Antibody replacements against a FecR N-terminal domain

A tryptophan is the most distinctive residue of this site, where it sits among methionines and charged side chains on a largely helical surface. The target was a FecR N-terminal domain-containing protein from Gammaproteobacteria, possibly just one domain of it, and the binder was an antibody Fv. All structures and outcomes here were predicted by a model, and none was checked by experiment.

Target sequence: MRGTTTTTDMADRDPAWEQAMDWVMREHEQGALDASDQRTLHDWLAAAPAHQKAYQEARRVWLLTGMLPGEGEV

Starting antibody: VH: DVQLQESGPGLVKPSQSLSLTCSVTGYSISSGYLWSWIRQFPGNKLEWMGYILLNRVMGFNPSLKSRFSITRDTSKNQFFLKLNSVTTEDTATYYCTRQGGVGLDFGFWGQGTSVTVSS VL: DIQLTQTTSSLSASLGDRVTISCRASQDISSYLNWYQQKPDGTVKLLIYYSDNLQSGVPSRFTASGSGRDYSLAISNLEQEDIATYFCQQDYTSFVTFGGGTKLEIK

Folding the sequences together gives this model.
């Protein structure tokens, strides 16, 4: 995938990244989001292109770092 | 605006431990960013050392083996480097960074602190 | 480990020139490459992320391109403030690595 985020404002990136990481960590900790959270995530992703991009990158970062409760190694 | 500032001793004797502090202002380290250490050797080579995310996930450069650790104190908005059993090869400028945002990029850097390992 | 090679360790140019700095990865890194500027006083700034995206606050005379293994940073209309060392860095894997740097001097 090739990102085209050249128009993203710094203010937009911080909130979007933080929310994306929160969603990814919540999804991991719970195993799966319940129906209410799935709808909230879907609405958040649809609200801005920057949200979709941040979520995709947060998921990649999560997978690459091997984020498991309590431990991670490179 | 986010600012990072390294502090600690500039001179450490071989075989001792190097301890550095990164003080962060303008942003909470309890965020979803990775808080990282990078060092720059004489001759300009940059080496990523490791990161911490939420006290739960830590990664490190394998070349450091078990000598490197990173911790944080969210009440002080600080995170820390400890490097055990140093040698003269650990002489470098040490930077703390905020890592992440659009990937595993390093968007914010401290000014760097010089550390010499010498008898 | 992914090695990044910046073949040119030092280059000189005149004010107003355009220069290009190259970075070659030891494998395909799918555009997961960032560029940094380190000023002589040691301060470091992110310039470009994901191969060709300009970080906010960076002048538009900085551009970048590349894919696969080969990436470049171009600086047009060189100014005195561009005296710095430029580093590439890959974030294709969690074991991030840096190029050796290219020092730019204005003659």

HC and LC mark the antibody's heavy and light chains, each numbered sequentially, and residues without either label belong to the target. Each candidate was built on the best design so far and compared with it. Replacements were carried forward only where stated.

1. HC L54D was paired with LC N53K. HC Leu54, in CDR-H2, had packed against target Met25, while LC Asn53, in CDR-L2, had only grazed Gly3, Thr4 and Thr5. The candidate came out far behind in the prediction, and the model could not place it reliably. An aspartate is a poor partner for methionine and may also have been repelled by nearby Glu29, though the lysine could have contributed too.

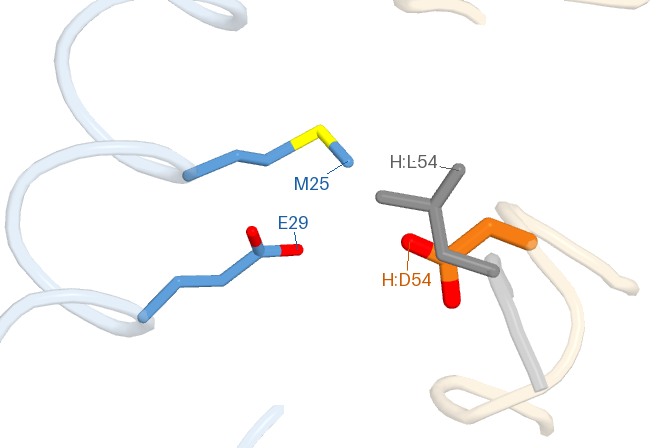
HC L54D near target Met25 and Glu29, with the old side chain in gray, the new one in orange and target residues in blue. Only one of the repeated predictions is pictured each time, with dashes for its possible hydrogen bonds; the text follows the consensus of the predictions, so the two can differ.

2. HC Y51H and HC L53W changed two CDR-H2 residues that had rested on target Thr65 and Met21, respectively. The pair was predicted to be neutral. In a shifted pose, the tryptophan covered Met21, Met25 and Trp62, but the histidine hardly reached Thr65. HC Val2 picked up Asp12 and HC Met58 met Thr65, while Asp14 lost its hydrogen bond from HC Tyr33 and its salt bridge with HC Arg98. The gains and losses may have cancelled.

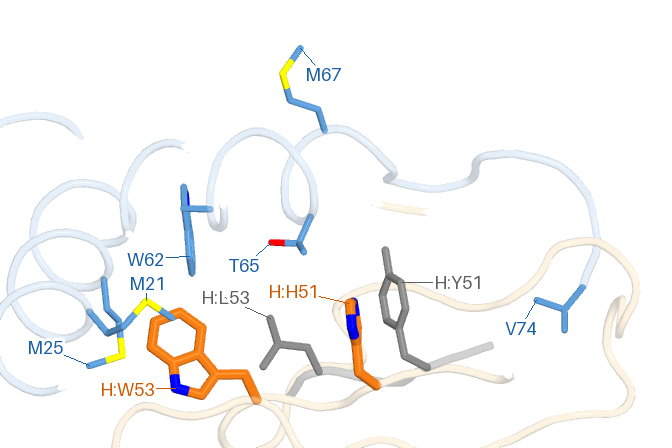
HC L53W and HC Y51H with target Met21, Met25, Trp62, Thr65, Met67 and Val74.

3. HC V102E and LC Y32D put acids where the CDR-H3 valine had packed against target Arg13 and the CDR-L1 tyrosine against Arg60. This candidate was expected to be a weaker binder. HC Glu102 still lay against Arg13, and LC Asp32 formed salt bridges with Arg2 and Arg60. Exposed ion pairs must compete with water, so these perhaps failed to repay the lost packing, but the two replacements could not be judged separately.

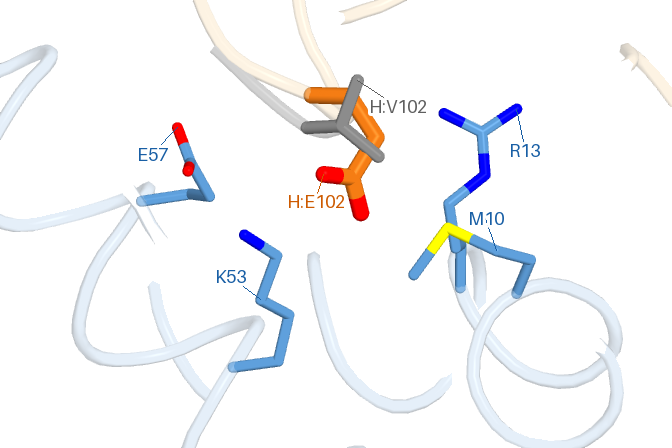
HC V102E among target Met10, Arg13, Lys53 and Glu57.

4. HC G32T added a side chain in CDR-H1, where the glycine had made a backbone hydrogen bond to target Trp17. The candidate ranked level with the best design so far. The threonine kept that bond and packed against Met21, and the pose moved, with HC Tyr33 settling against Glu18. There was evidently room for a side chain, although this short, partly polar one brought no clear benefit.

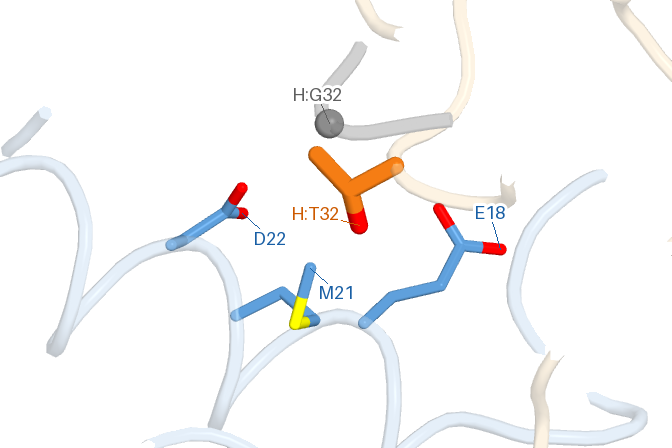
HC G32T beside target Glu18, Met21 and Asp22.

5. HC V57W enlarged a CDR-H2 residue that had only brushed target Thr65 and Gly72. By the model, the antibody was about as likely to bind as before. The pose shifted and the indole lay against Met25 and Met67. Methionines generally suit aromatic rings, so the contacts did not explain the lack of improvement.

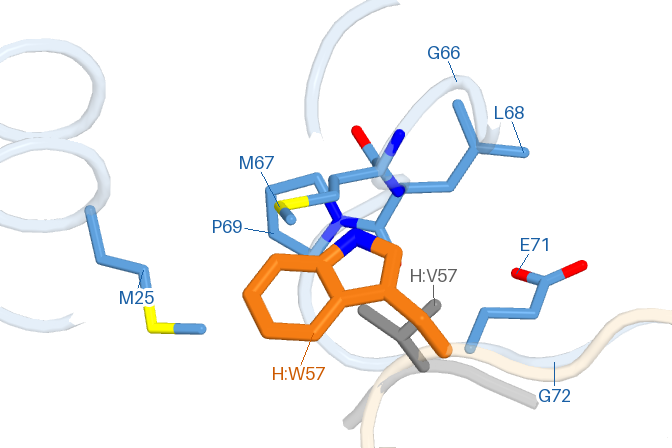
HC V57W with target Met25, Gly66, Met67, Leu68, Pro69, Glu71 and Gly72.

6. LC F95L altered a CDR-L3 position with no consistent target contact. The predicted effect was neutral. The leucine just reached Leu68, while HC Tyr51 gained a hydrogen bond to the Thr65 backbone and HC Leu104 packed against Leu64. These adjustments were apparently too minor to matter, and either hydrophobic side chain seemed acceptable.

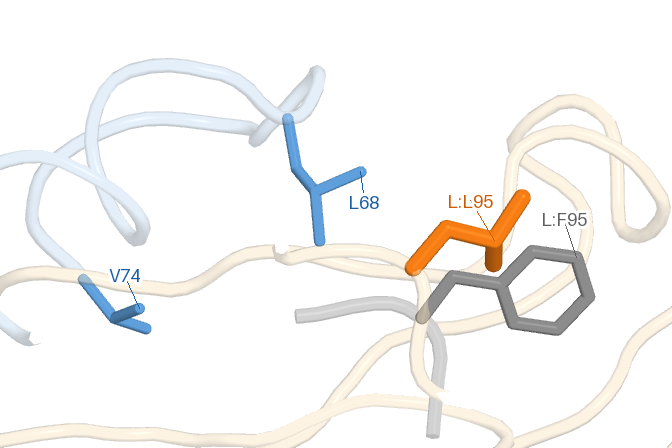
LC F95L near target Leu68 and Val74.

7. LC S31E introduced a negative charge in CDR-L1, at a serine that had no lasting contact with the target. The candidate came out neither ahead nor behind in the prediction. Although the pose moved, the glutamate found no regular partner either. It probably remained in solvent, where a charge costs little and earns little.

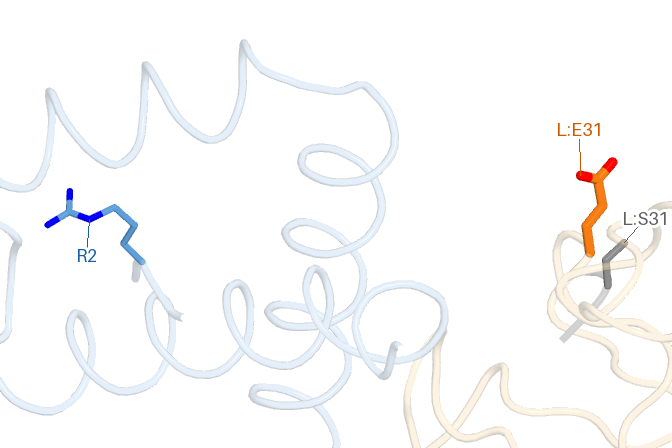
LC S31E and target Arg2.

8. HC L34S replaced a CDR-H1 leucine that had made only glancing contact with target Val61 and Thr65. The replacement was predicted to be strongly deleterious, and no dependable binding pose emerged. Such light contacts hardly accounted for so large an effect. The leucine may have supported the neighbouring loops or filled space beside Val61, neither of which a small polar serine would do well.

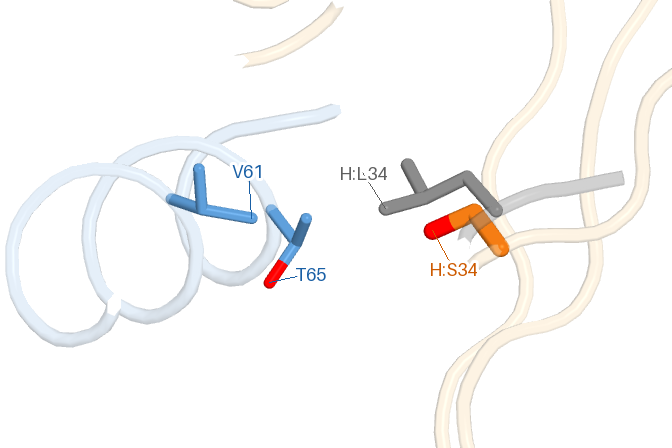
HC L34S with target Val61 and Thr65.

9. LC Y92E exchanged a CDR-L3 tyrosine, lying loosely against target Arg60 and Leu64, for an acid. The ranking was essentially unchanged. The glutamate touched the same residues just as lightly and formed no salt bridge with Arg60. Having an opposite charge in the vicinity was apparently not enough without suitable geometry.

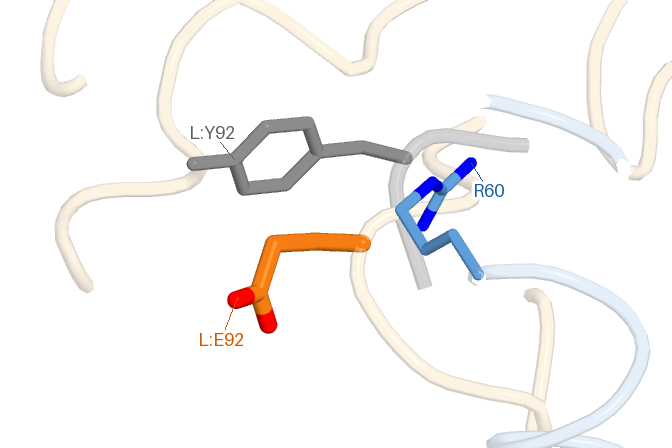
LC Y92E beside target Arg60.

10. HC Y51F and HC L104I were conservative replacements of residues packed against target Thr65 and Val61, respectively. Together they were expected to give a weaker binder. Both contacts survived, and HC Leu34 and HC Leu54 even gained packing against Val61 and Trp62, so the contacts offered no explanation. The missing hydroxyl or the beta-branched isoleucine in CDR-H3 might have been responsible, but neither was tried alone.

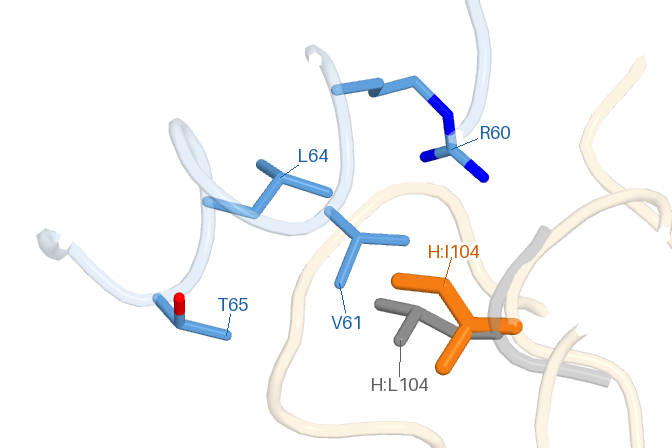
HC L104I with target Arg60, Val61, Leu64 and Thr65.

11. HC Y33E was combined with HC G103S. The CDR-H1 tyrosine had hydrogen-bonded to target Asp14 and packed against Trp17, while the CDR-H3 glycine had skimmed Trp17, Glu57, Arg60 and Val61. By the model, this candidate was far less likely to bind, and its placement was uncertain. Glutamate removed the ring and brought negative charge toward Asp14 and Glu18, while serine may have crowded a tight space. Either could have caused the drop.

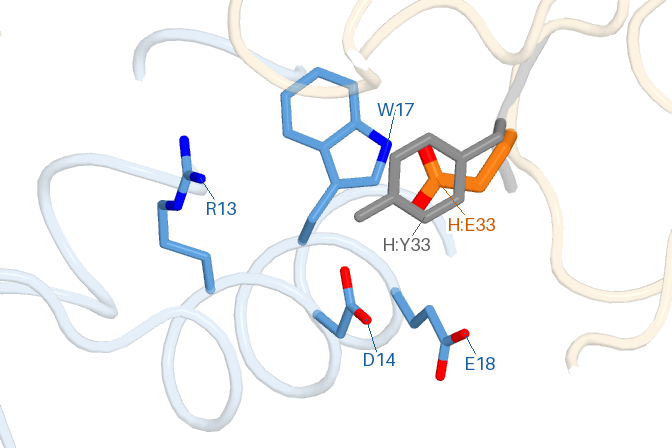
HC Y33E, laid onto the earlier design's pose, with target Arg13, Asp14, Trp17 and Glu18.

12. LC Y50W put a larger ring at a CDR-L2 position that had not consistently reached the target. The candidate ranked about the same as the best design so far. The tryptophan did pack against Lys53 and Glu57, but touching these flexible, charged side chains may have buried too little nonpolar surface to help.

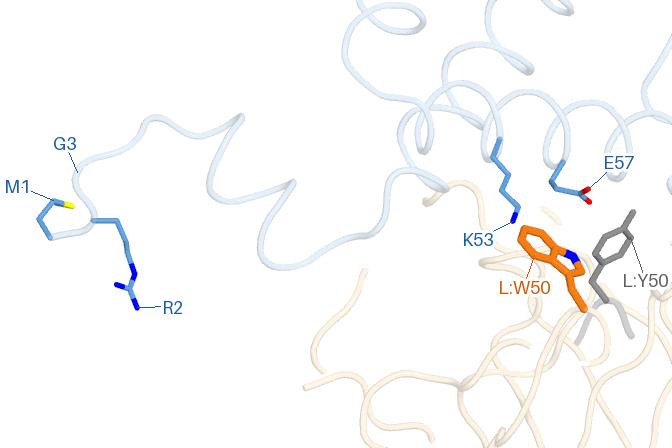
LC Y50W with target Met1, Arg2, Gly3, Lys53 and Glu57.

13. LC S56F replaced a CDR-L2 serine that had rested against target Met10. It was predicted to be neutral. The phenylalanine lay on Thr7 and Asp9 instead, trading one contact for others near the target's N-terminus. That polar stretch probably offered little to a hydrophobic ring.

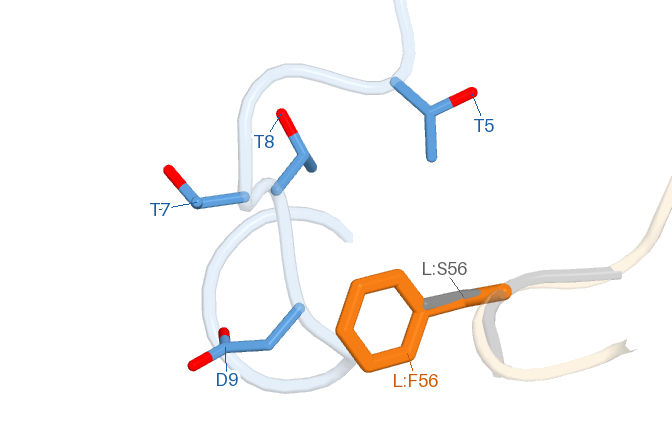
LC S56F with target Thr5, Thr7, Thr8 and Asp9, the old binder laid onto the new pose.

14. HC G103R came with LC Y32F. The glycine had sat close to target Trp17, Glu57, Arg60 and Val61, and the tyrosine had packed against Arg60. The candidate ranked far lower, with no trustworthy pose. A long, positive side chain beside Arg60 seemed a likelier problem than the loss of a hydroxyl. Both candidates that replaced HC Gly103 fared very poorly, suggesting little room there, although each carried a second replacement.

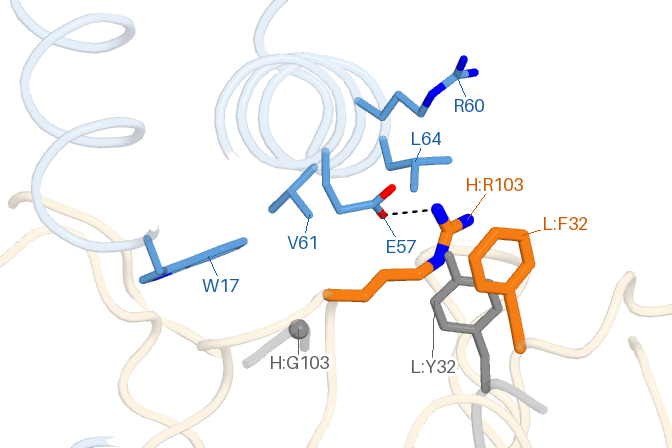
HC G103R and LC Y32F with target Trp17, Glu57, Arg60, Val61 and Leu64.

15. HC G32L returned to the CDR-H1 glycine whose backbone bonded to target Trp17. This candidate came out ahead in the prediction and became the best design so far. In a shifted pose, the leucine kept that bond, added a backbone hydrogen bond to Glu18, and packed against Met21, Asp22 and Met25. HC Tyr33 gained packing on Glu18, while HC Leu54 left Met25. Leucine probably outdid threonine because its longer, nonpolar side chain spanned both methionines.

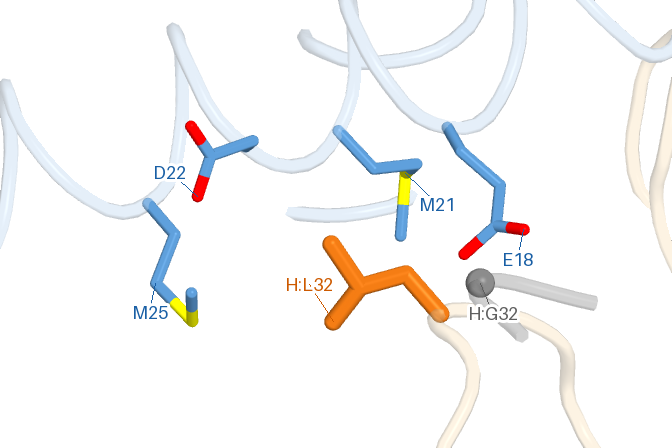
HC G32L with target Glu18, Met21, Asp22 and Met25.

16. LC Y92F, made with HC Leu32 in place, removed the hydroxyl from the tyrosine that grazed target Arg60 and Leu64. The predicted binding hardly changed. The pose moved, but the phenylalanine touched the same residues only lightly. Since glutamate had also been neutral here, this side chain seemed to contribute little.

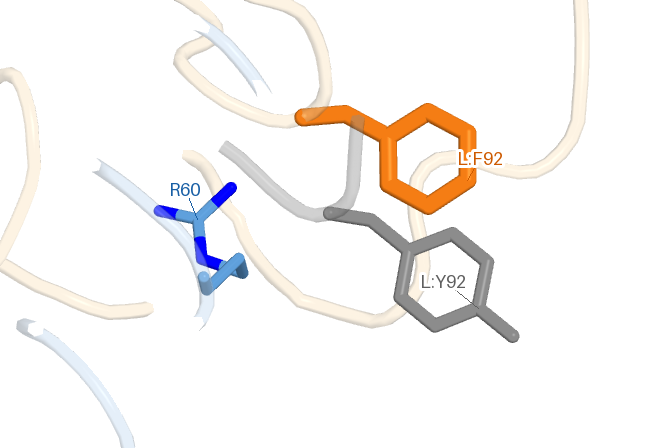
LC Y92F next to target Arg60.

17. HC V102F and HC G107A both changed CDR-H3. In the HC Leu32 design, the valine only brushed target Trp17 and Glu57, and the glycine had no regular contact. The candidate was expected to be a stronger binder, and both replacements were kept. The phenylalanine packed against Arg13, Lys53 and Glu57, while the alanine grazed Arg13. That arginine also gained a backbone hydrogen bond with HC Gly100 and a salt bridge with HC Asp105. Glu18 gained a hydrogen bond from HC Tyr33 but lost its backbone bond with HC Leu32 and its packing with HC Tyr27. The ring may have filled space between the long charged side chains, and the alanine may have steadied the loop, but their contributions were not separated.

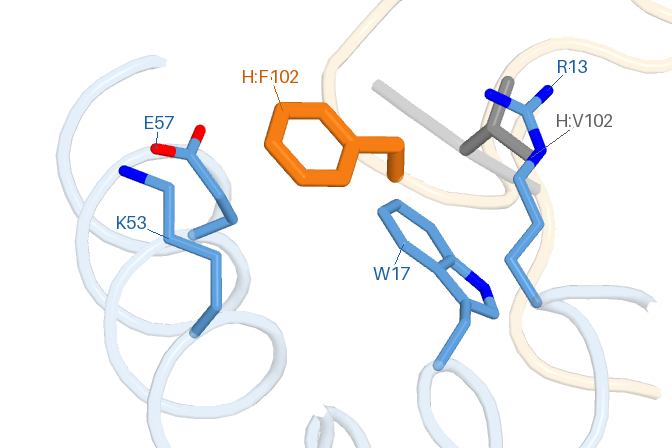
HC V102F with target Arg13, Trp17, Lys53 and Glu57.

The best design overall carried HC G32L, HC V102F and HC G107A. It ranked far higher than the starting antibody, and its interface was predicted with confidence.

Final antibody: VH: DVQLQESGPGLVKPSQSLSLTCSVTGYSISSLYLWSWIRQFPGNKLEWMGYILLNRVMGFNPSLKSRFSITRDTSKNQFFLKLNSVTTEDTATYYCTRQGGFGLDFAFWGQGTSVTVSS VL: DIQLTQTTSSLSASLGDRVTISCRASQDISSYLNWYQQKPDGTVKLLIYYSDNLQSGVPSRFTASGSGRDYSLAISNLEQEDIATYFCQQDYTSFVTFGGGTKLEIK

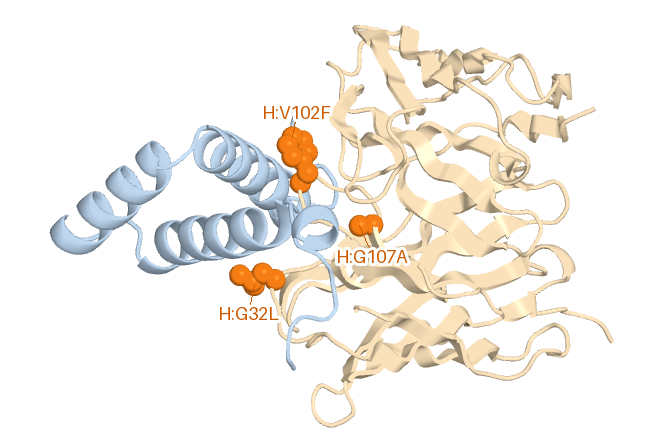
The final complex, with the target in pale blue, the binder in pale orange and the side chains that differ from the start as orange spheres.

The predictions favored hydrophobic coverage of the target's tryptophan and neighbouring methionines. The clearest case was leucine at HC position 32, reaching Met21 and Met25, with HC Tyr33 and HC Leu34 against Trp17. On the other helical stretch, HC Leu104 covered Val61, HC Tyr51 met Thr65 and LC Ser94 met Leu64. Around Arg13, Lys53, Glu57 and Arg60, the favored design used aromatic rings: HC Phe102 and LC Tyr32, Tyr49 and Tyr50.

Polar contacts completed the modelled interface. HC Arg98 paired with Asp14, HC Asp105 with Arg13, and HC Tyr27 and HC Tyr33 hydrogen-bonded to Glu18, while the backbones of LC Asp91 and LC Tyr92 held Arg60.

The predictions argued against serine at HC position 34. Less conclusively, because the replacements came in pairs, they also disfavored trading packing residues for acids, enlarging HC Gly103, and combining HC Y51F with HC L104I. Extra bulk or charge at the margins brought no predicted gain, even when it added contacts.